# Side-chain chemistry of a minibinder against a peptidylprolyl isomerase

This site on a peptidylprolyl isomerase combines a pocket of aromatic and aliphatic side chains with a rim of charged residues and exposed backbone. A binder must cover the nonpolar surface without stranding polar groups that would otherwise bond to water. All structures and binding effects here are computed estimates, plausible but unmeasured.

Target sequence: MAAAVPQRAWTVEQLRSEQLPKKDIIKFLQDHGSDSFLAEHKLLGNIKNVAKTANKDHLVTAYNHLFESKRFKGTETISKVSEQVKNVKLNDDKQKDSKSEETLDEGPPKYTKSVLKKGDKTNFPKKGDVVHCWYTGTLPDGTVFDTNIQTSSKKKKNAKPLSFKVGVGKVIRGWDEALLTMSKGEKARLEIEPEWAYGKKGQPDAKIPPNTKLIFEVELVDID

Starting binder, 63 residues: GEEELEQFMRGFMFLRRMFMRYLENGNPSEENRRDFREFMREGMREYRRLRREAERERAEAAQ

Predicted complex (target, then binder):
């Protein structure tokens, strides 16, 4: 799995120089960055297409971030997750895994749900089912931070709902908990406290500040 | 097309952020780590498929 750690090939001055084409920087990043790193920086795809949309500032930022984050090809999964888990669970963490089913040792749930449109009240997803959802996520000040709702009638024709396994940790806890209570066709408003959303860190690349409650409108379209 | 590719990437990045947050909140089991690797691999496979389709459609439209 682990290849030799890549070394910086260029200084920032060289990266900004006209002697170093964007295509070479993009190729380097694609050769050495993990797939998630490349997706985050919008560097996936054909080099010519990426060069059309990425400027040198974007590429310099990504280049530096690659080496600062150490998100190299082949490293994106186990060690990164293990390191984050260690940081979060300093004390009693060495053997307490997966009490996921029972150790909700906080008091009441850290979200509220309000039904906006009733579902069929008979088809509820079970843990592990694939669900298909439309969603809009809003900050408390009304700013939409993410949505898959298309407003153009042309784009609506081609839009597809978000699909994922529910109840097994593919989404934030507020979504997993809420969706298991929703029937097919139901649309609900979820207000999710930061502890069950993005917590003290927030999520800067989605413009979600630290300690921020999230408001979602989620429509459960289908259950596989 | 380019619109399908953009839509896929938005959803994929949304789910990746949520999955990472879930892993941060609990002890990641080996099952969860395996699931995340599979999620990333499947997402990248779909991205490449959609990218190839968009490139073909653009090439055909240029004819």
């Amino acid at each position: 799995m682990a290849a030799a750690v890549p070394q910086r090939a260029w200084t920032v001055e060289q990266l900004r120089s006209e002697q170093l084409p964007k295509k070479d920087i993009i190729k380097f990043l694609q050769d050495h960055g993990s797939d998630s790193f490349l997706a985050e920086h919008k560097l996936l795809g054909n080099i010519k297409n990426v060069a059309k949309t990425a400027n040198k500032d974007h590429l310099v930022t990504a280049y530096n971030h690659l080496f600062e984050s150490k998100r190299f090809k082949g490293t994106e999964t186990i060690s990164k997750v293990s390191e984050q888990v260690k940081n979060v669970k300093l004390n009693d963490d060495k053997q307490k895994d997966s009490k996921s089913e029972e150790t909700l040792d906080e008091g009441p749930p850290k979200y509220t749900k309000s039904v906006l449109k009733k579902g069929d009240k008979t088809n509820f997803p079970k843990k592990g089912d694939v669900v298909h959802c439309w969603y809009t996520g809003t900050l408390p000040d009304g700013t939409v931070f993410d949505t898959n709702i298309q407003t153009s009638s042309k784009k609506k024709k081609n839009a597809k709902p978000l699909s994922f396994k529910v109840g097994v940790g593919k989404v934030i806890r507020g979504w997993d908990e809420a969706l298991l209570t929703m029937s097919k066709g139901e649309k609900a408003r979820l207000e999710i406290e930061p502890e069950w959303a993005y917590g003290k860190k927030g999520q800067p690349d989605a413009k979600i500040p630290p300690n921020t409650k999230l408001i979602f409108e989620v429509e459960l379209v289908d259950i596989d | 097309g380019e619109e399908e590719l953009e839509q896929f990437m938005r959803g994929f990045m949304f789910l990746r952020r949520m999955f990472m947050r879930y892993l941060e909140n609990g002890n990641p089991s080996e099952e969860n780590r395996r699931d995340f690797r599979e999620f990333m691999r499947e997402g990248m496979r779909e991205y490449r498929r959609l990218r190839r389709e968009a490139e073909r459609e653009r090439a055909e439209a240029a004819q």

Initially, the binder's first helix sets F14, L15 and M18 against the pocket, while binder R17, E24 and D35 form salt bridges with target D146, K201 and K170, respectively. All mutations are in the binder, and each design is built on and compared with the baseline, the best design so far.

## 1. G26Q

With G26Q, predicted binding improves over the starting design. Neither residue makes a persistent target contact from this loop position, so direct contacts do not explain the gain, although the binder repositions. G26Q enters the baseline.

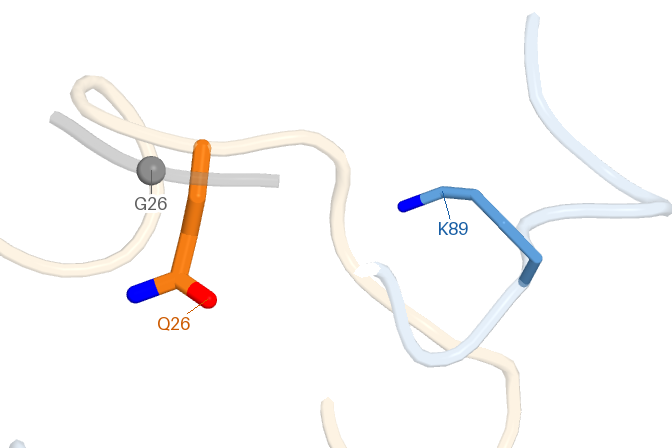
G26Q near target K89, with the old residue in gray, the new in orange and the target in blue. Here and below, any dashes link polar atoms that lie close in one sampled model; the discussion ignores those that don't recur across predictions.

## 2. N25Q+R48K

N25Q+R48K is predicted to favor binding. Neither original residue engages the target consistently. Binder Q25 hydrogen-bonds to the backbone of target E195, plausibly thanks to its extra methylene, while K48 in helix 2 grazes target D35. The binder also moves, pairing its E6 with target K42. Both mutations are carried forward, their contributions unresolved.

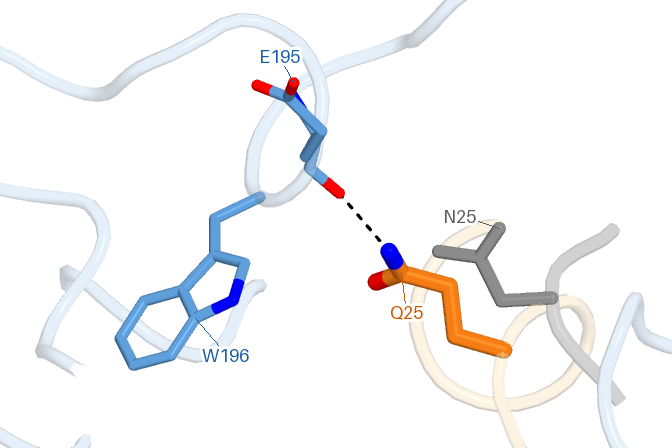
N25Q with target E195 and W196.

## 3. F14L+L15Y+E24W

When F14L+L15Y+E24W is introduced, predicted binding drops sharply, and the binder cannot be placed reliably. In the baseline, binder F14 nestles among target Y135, D146, L162, W175 and F216, and binder L15 meets target L162 and F164. An underfilled pocket, crowding by tyrosine or removal of the acid that pairs with target K201 could each contribute.

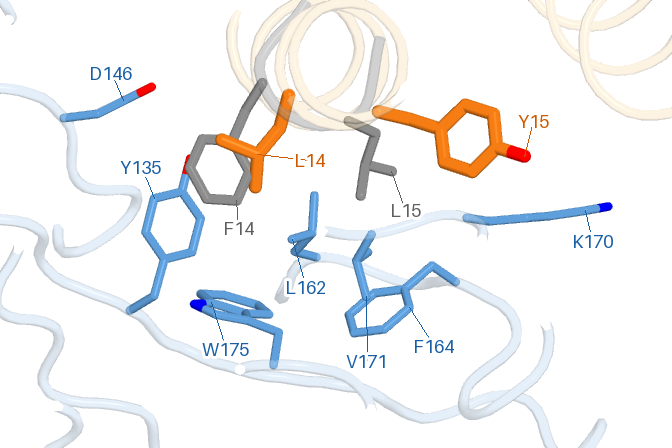
F14L+L15Y overlaid on the baseline pose, with target Y135, L162, F164 and W175.

## 4. G11Q

With G11Q, predicted binding holds steady. Where glycine in helix 1 only skims target L162, glutamine contacts target N148 and L162 and hydrogen-bonds to the target backbone at K160 and L162. The binder resettles and loses its salt bridge to target K42, which may offset these gains. The baseline is unchanged.

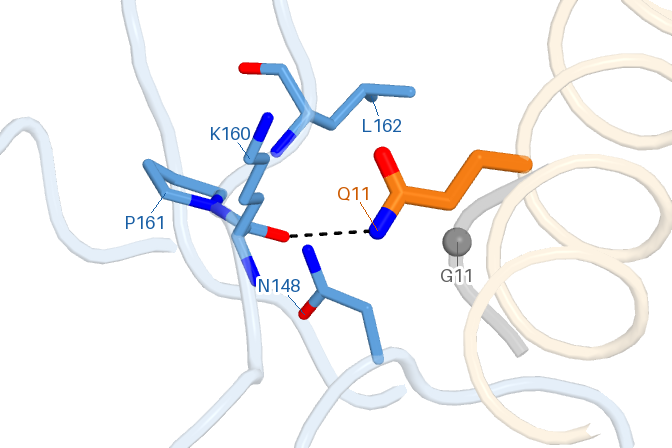
G11Q with target N148, K160, P161 and L162.

## 5. E4L+Q26W

E4L+Q26W strongly disfavors predicted binding and is not retained. No dependable bound arrangement emerges. Binder E4 had only brushed target N158 and K160, and binder Q26 had no regular partner, so the old contacts leave the loss unexplained.

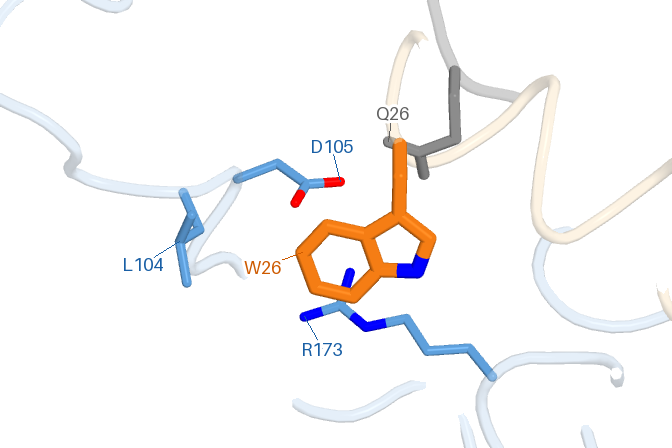
Q26W overlaid on the baseline pose, with target L104, D105 and R173.

## 6. Q7G+R16Y+F36R

When Q7G+R16Y+F36R is made, predicted binding falls far below the baseline. Q7G removes a hydrogen bond to the backbone of target K160, and R16Y trades a salt bridge with target E76 for contact with target V85. Binder position 36 has no lasting contact in either form. Glycine may also destabilize helix 1, but the causes cannot be separated.

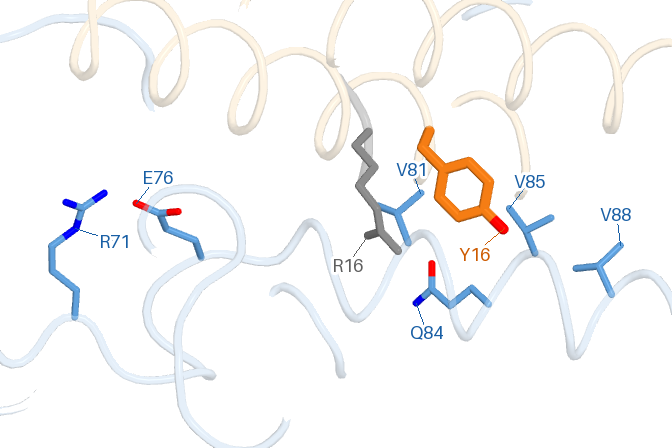
R16Y with target R71, E76 and V85.

## 7. F19Q+R33L+M44H

With F19Q+R33L+M44H, modelled binding is about level, and the baseline stands. Binder Q19 lies against target K170 as phenylalanine did, suggesting that the ring is dispensable. In helix 2, R33L gains target V85 while M44H gives up target D35, S36 and A39, changes that may cancel.

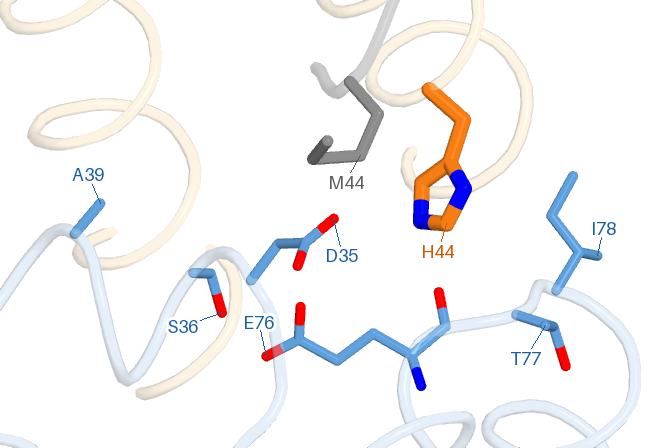
M44H with target D35, S36 and A39.

## 8. R10G+L15H

R10G+L15H is expected to disfavor binding strongly and is set aside. Binder H15 keeps target F164 and hydrogen-bonds to the backbone of target K170, but loses leucine's contact with target L162. A polar ring may suit this nonpolar patch poorly. Binder position 10 makes only marginal contacts either way, though glycine could loosen the helix.

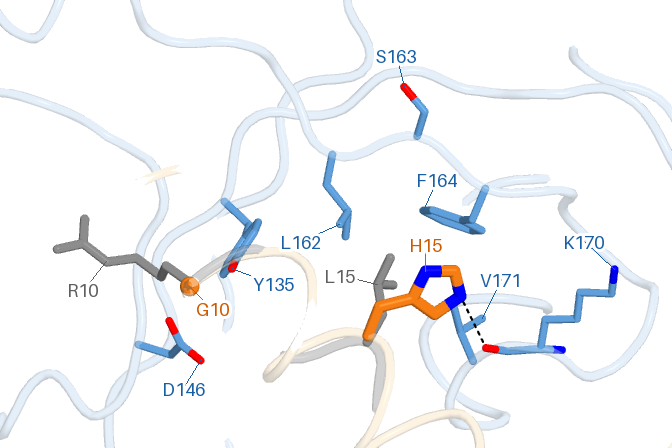
R10G+L15H with target Y135, D146, L162, F164 and K170.

## 9. Q7Y+M13R

When Q7Y+M13R is introduced, predicted binding declines steeply, so the baseline remains. Binder Y7 hydrogen-bonds to target Q150 instead of the K160 backbone. Binder R13 loses methionine's contact with target E40 despite its complementary charge. Either loss, or the accompanying movement of the binder, may be responsible.

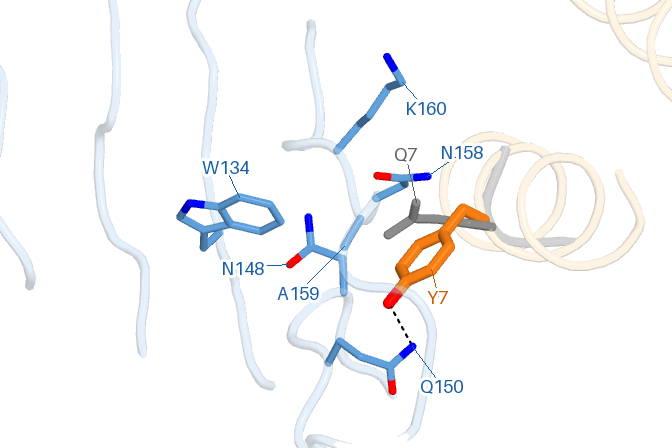
Q7Y with target Q150, A159 and K160.

## 10. G11Q+R21A+K48R

With G11Q+R21A+K48R, predicted binding improves, and this design becomes the baseline. Binder Q11 again contacts target L162 and bonds to the K160 backbone. R21A keeps target Y198 but surrenders hydrogen bonds to the target backbone at E195 and A197, while K48R restores the starting residue, without a stable contact.

G11Q alone was neutral, so the gain appears to need at least one of its companions. The small alanine may let helix 1 settle differently, consistent with new contacts from binder E2 and E6 to target G45, A39 and L44.

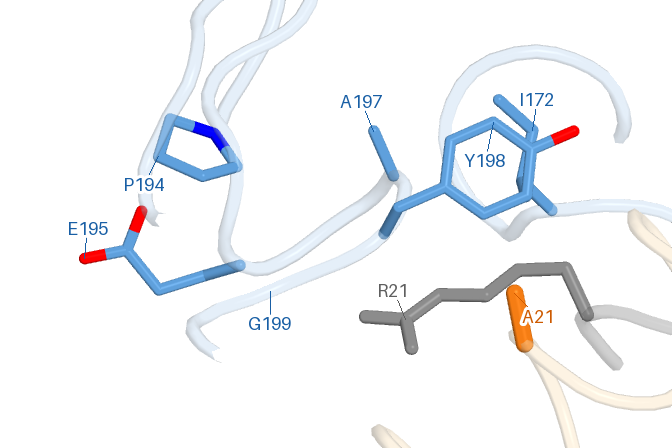
R21A with target I172, E195, A197 and Y198.

## 11. E3Y+M18I

E3Y+M18I heavily disfavors computed binding and is not kept. The binder's placement becomes uncertain. In the baseline, binder E3 hydrogen-bonds to target N158, and binder M18 fits against target V171, I172 and W175. Branched isoleucine may not reach where flexible methionine does, although E3Y could also account for the loss.

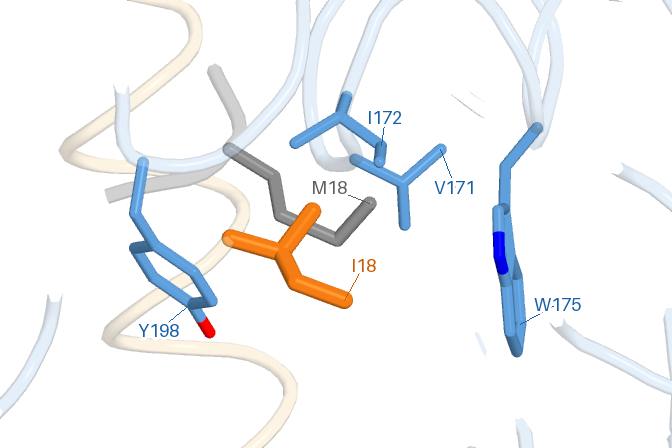
M18I with target V171, I172, W175 and Y198.

## 12. R17Q+Q26E+D35W

When R17Q+Q26E+D35W is made, predicted binding goes far below the baseline. R17Q keeps target Q203 but loses target Y198 and A206, perhaps for lack of reach. Binder Q26, which in this baseline hydrogen-bonds to target R173 and the E195 backbone, gives way to a glutamate that only pairs with R173. D35W adds target V168 to its K170 contact. A new salt bridge and added bulk apparently do not compensate.

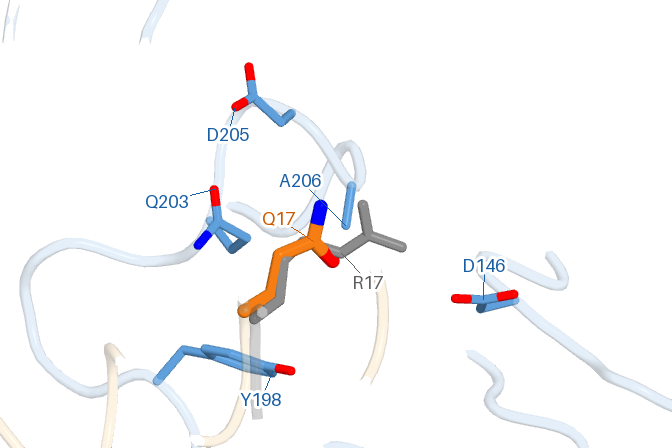
R17Q with target D146, Y198, Q203 and A206.

## 13. R16D+Y22N

With R16D+Y22N, predicted binding deteriorates greatly against the baseline. R16D loses target V81. Binder N22 stays beside target G169 and adds a hydrogen bond to the backbone of target V171, but the start of helix 1 sheds contacts. Both new residues are short, polar and poor helix formers, which may contribute.

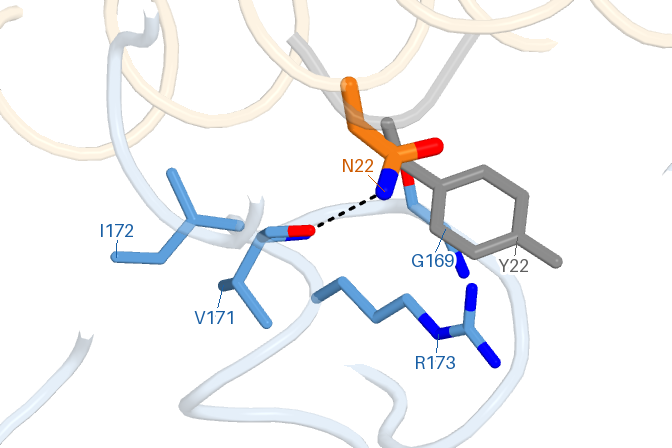
Y22N with target G169, V171, I172 and R173.

## 14. Q7L

Q7L has a neutral influence on predicted binding and is not adopted. Leucine still rests against target K160 but cannot make glutamine's hydrogen bonds to the target backbone at N158 and K160. Those bonds may add little net stability, since water can satisfy the same groups.

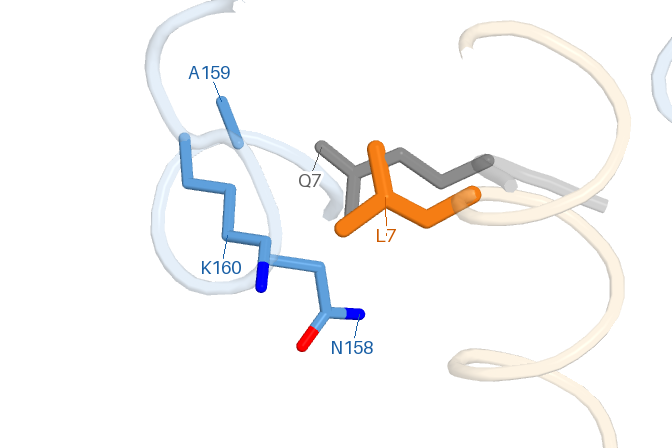
Q7L with target N158, A159 and K160.

## 15. E2D+E4F+Q7V

When E2D+E4F+Q7V is introduced, predicted binding stays put, as does the baseline. E2D loses target G45, E4F gains target N158, and Q7V exchanges its backbone bonds for a glancing contact with that same asparagine. The start of helix 1 appears adaptable.

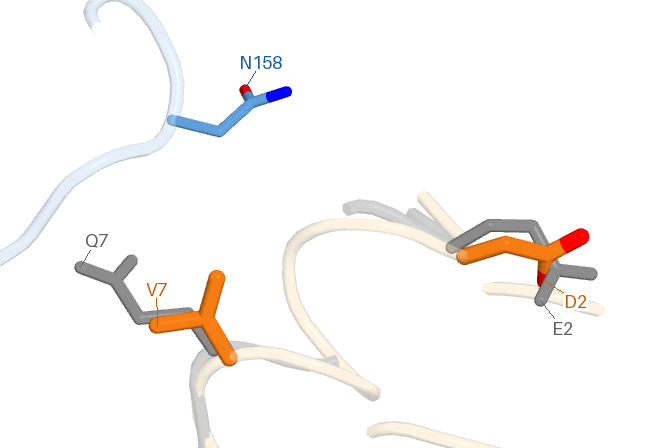
Q7V+E2D near target N158, with the baseline binder overlaid on the new pose.

## 16. E30V

With E30V, modelled binding holds steady, and the baseline is retained. Valine removes a helix 2 negative charge close to target D92 and finds no partner of its own. The repulsion is presumably weak, perhaps screened by solvent.

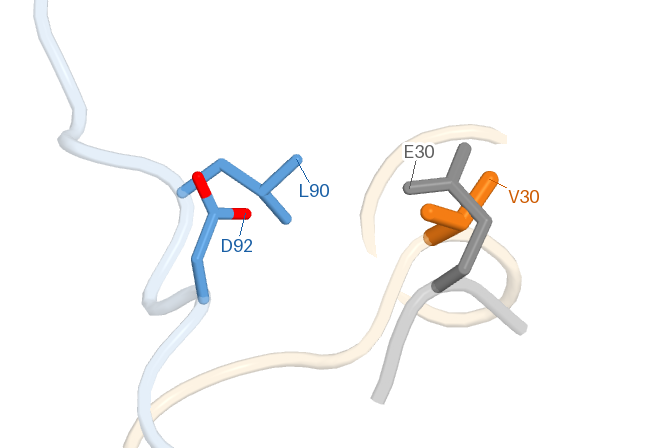
E30V with target L90 and D92.

## 17. N27R+M40I

N27R+M40I is predicted to be neutral and is not carried forward. In the binder loop, N27R replaces a faint contact with target E102 by contacts with target S100 and L104. Binder I40 preserves methionine's contacts with target V81 and V85, suggesting that this patch accepts either aliphatic shape.

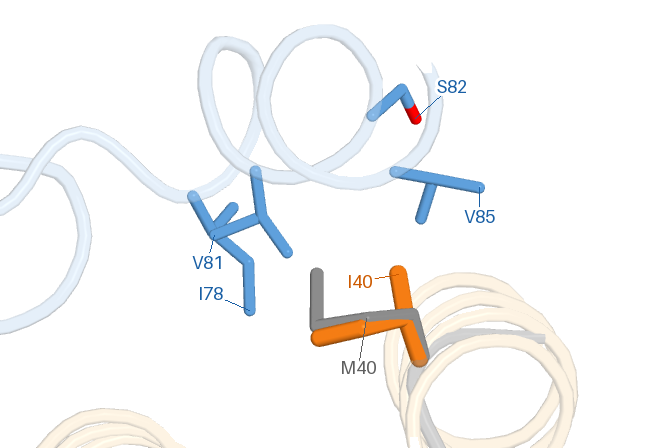
M40I with target I78, V81, S82 and V85.

## What the predictions favor

The best overall is design 10, which differs from the start by G11Q+R21A+N25Q+G26Q and is predicted to bind far better.

Final binder: GEEELEQFMRQFMFLRRMFMAYLEQQNPSEENRRDFREFMREGMREYRRLRREAERERAEAAQ

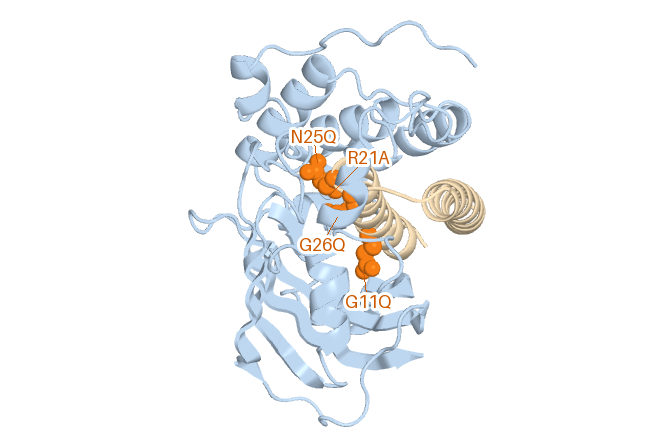
The final complex, with the target in pale blue, the binder in pale orange and side chains changed from the start as orange spheres.

The predictions favor a nonpolar core on binder helix 1: aromatic F14 in the pocket, L15 against target L162 and F164, and flexible M18 beside target W175. Long R17 and aromatic Y22 flank this core, and binder E24 pairs with target K201. Every design altering these residues fares much worse, although always with several mutations at once.

At the rim, the models favor glutamine at binder positions 11, 25 and 26, together with a small residue at 21. Only G26Q shows a predicted benefit on its own. Binder helix 2 adds nonpolar contacts around target I78, V81 and V85, and binder positions 7, 19, 30 and 40 tolerate at least some substitutions.

The combined mutations argue for avoiding smaller, reshaped or polar residues in the core, new glycines in helix 1, and short polar replacements on its flanks. An added hydrogen bond or salt bridge does not by itself imply better predicted binding.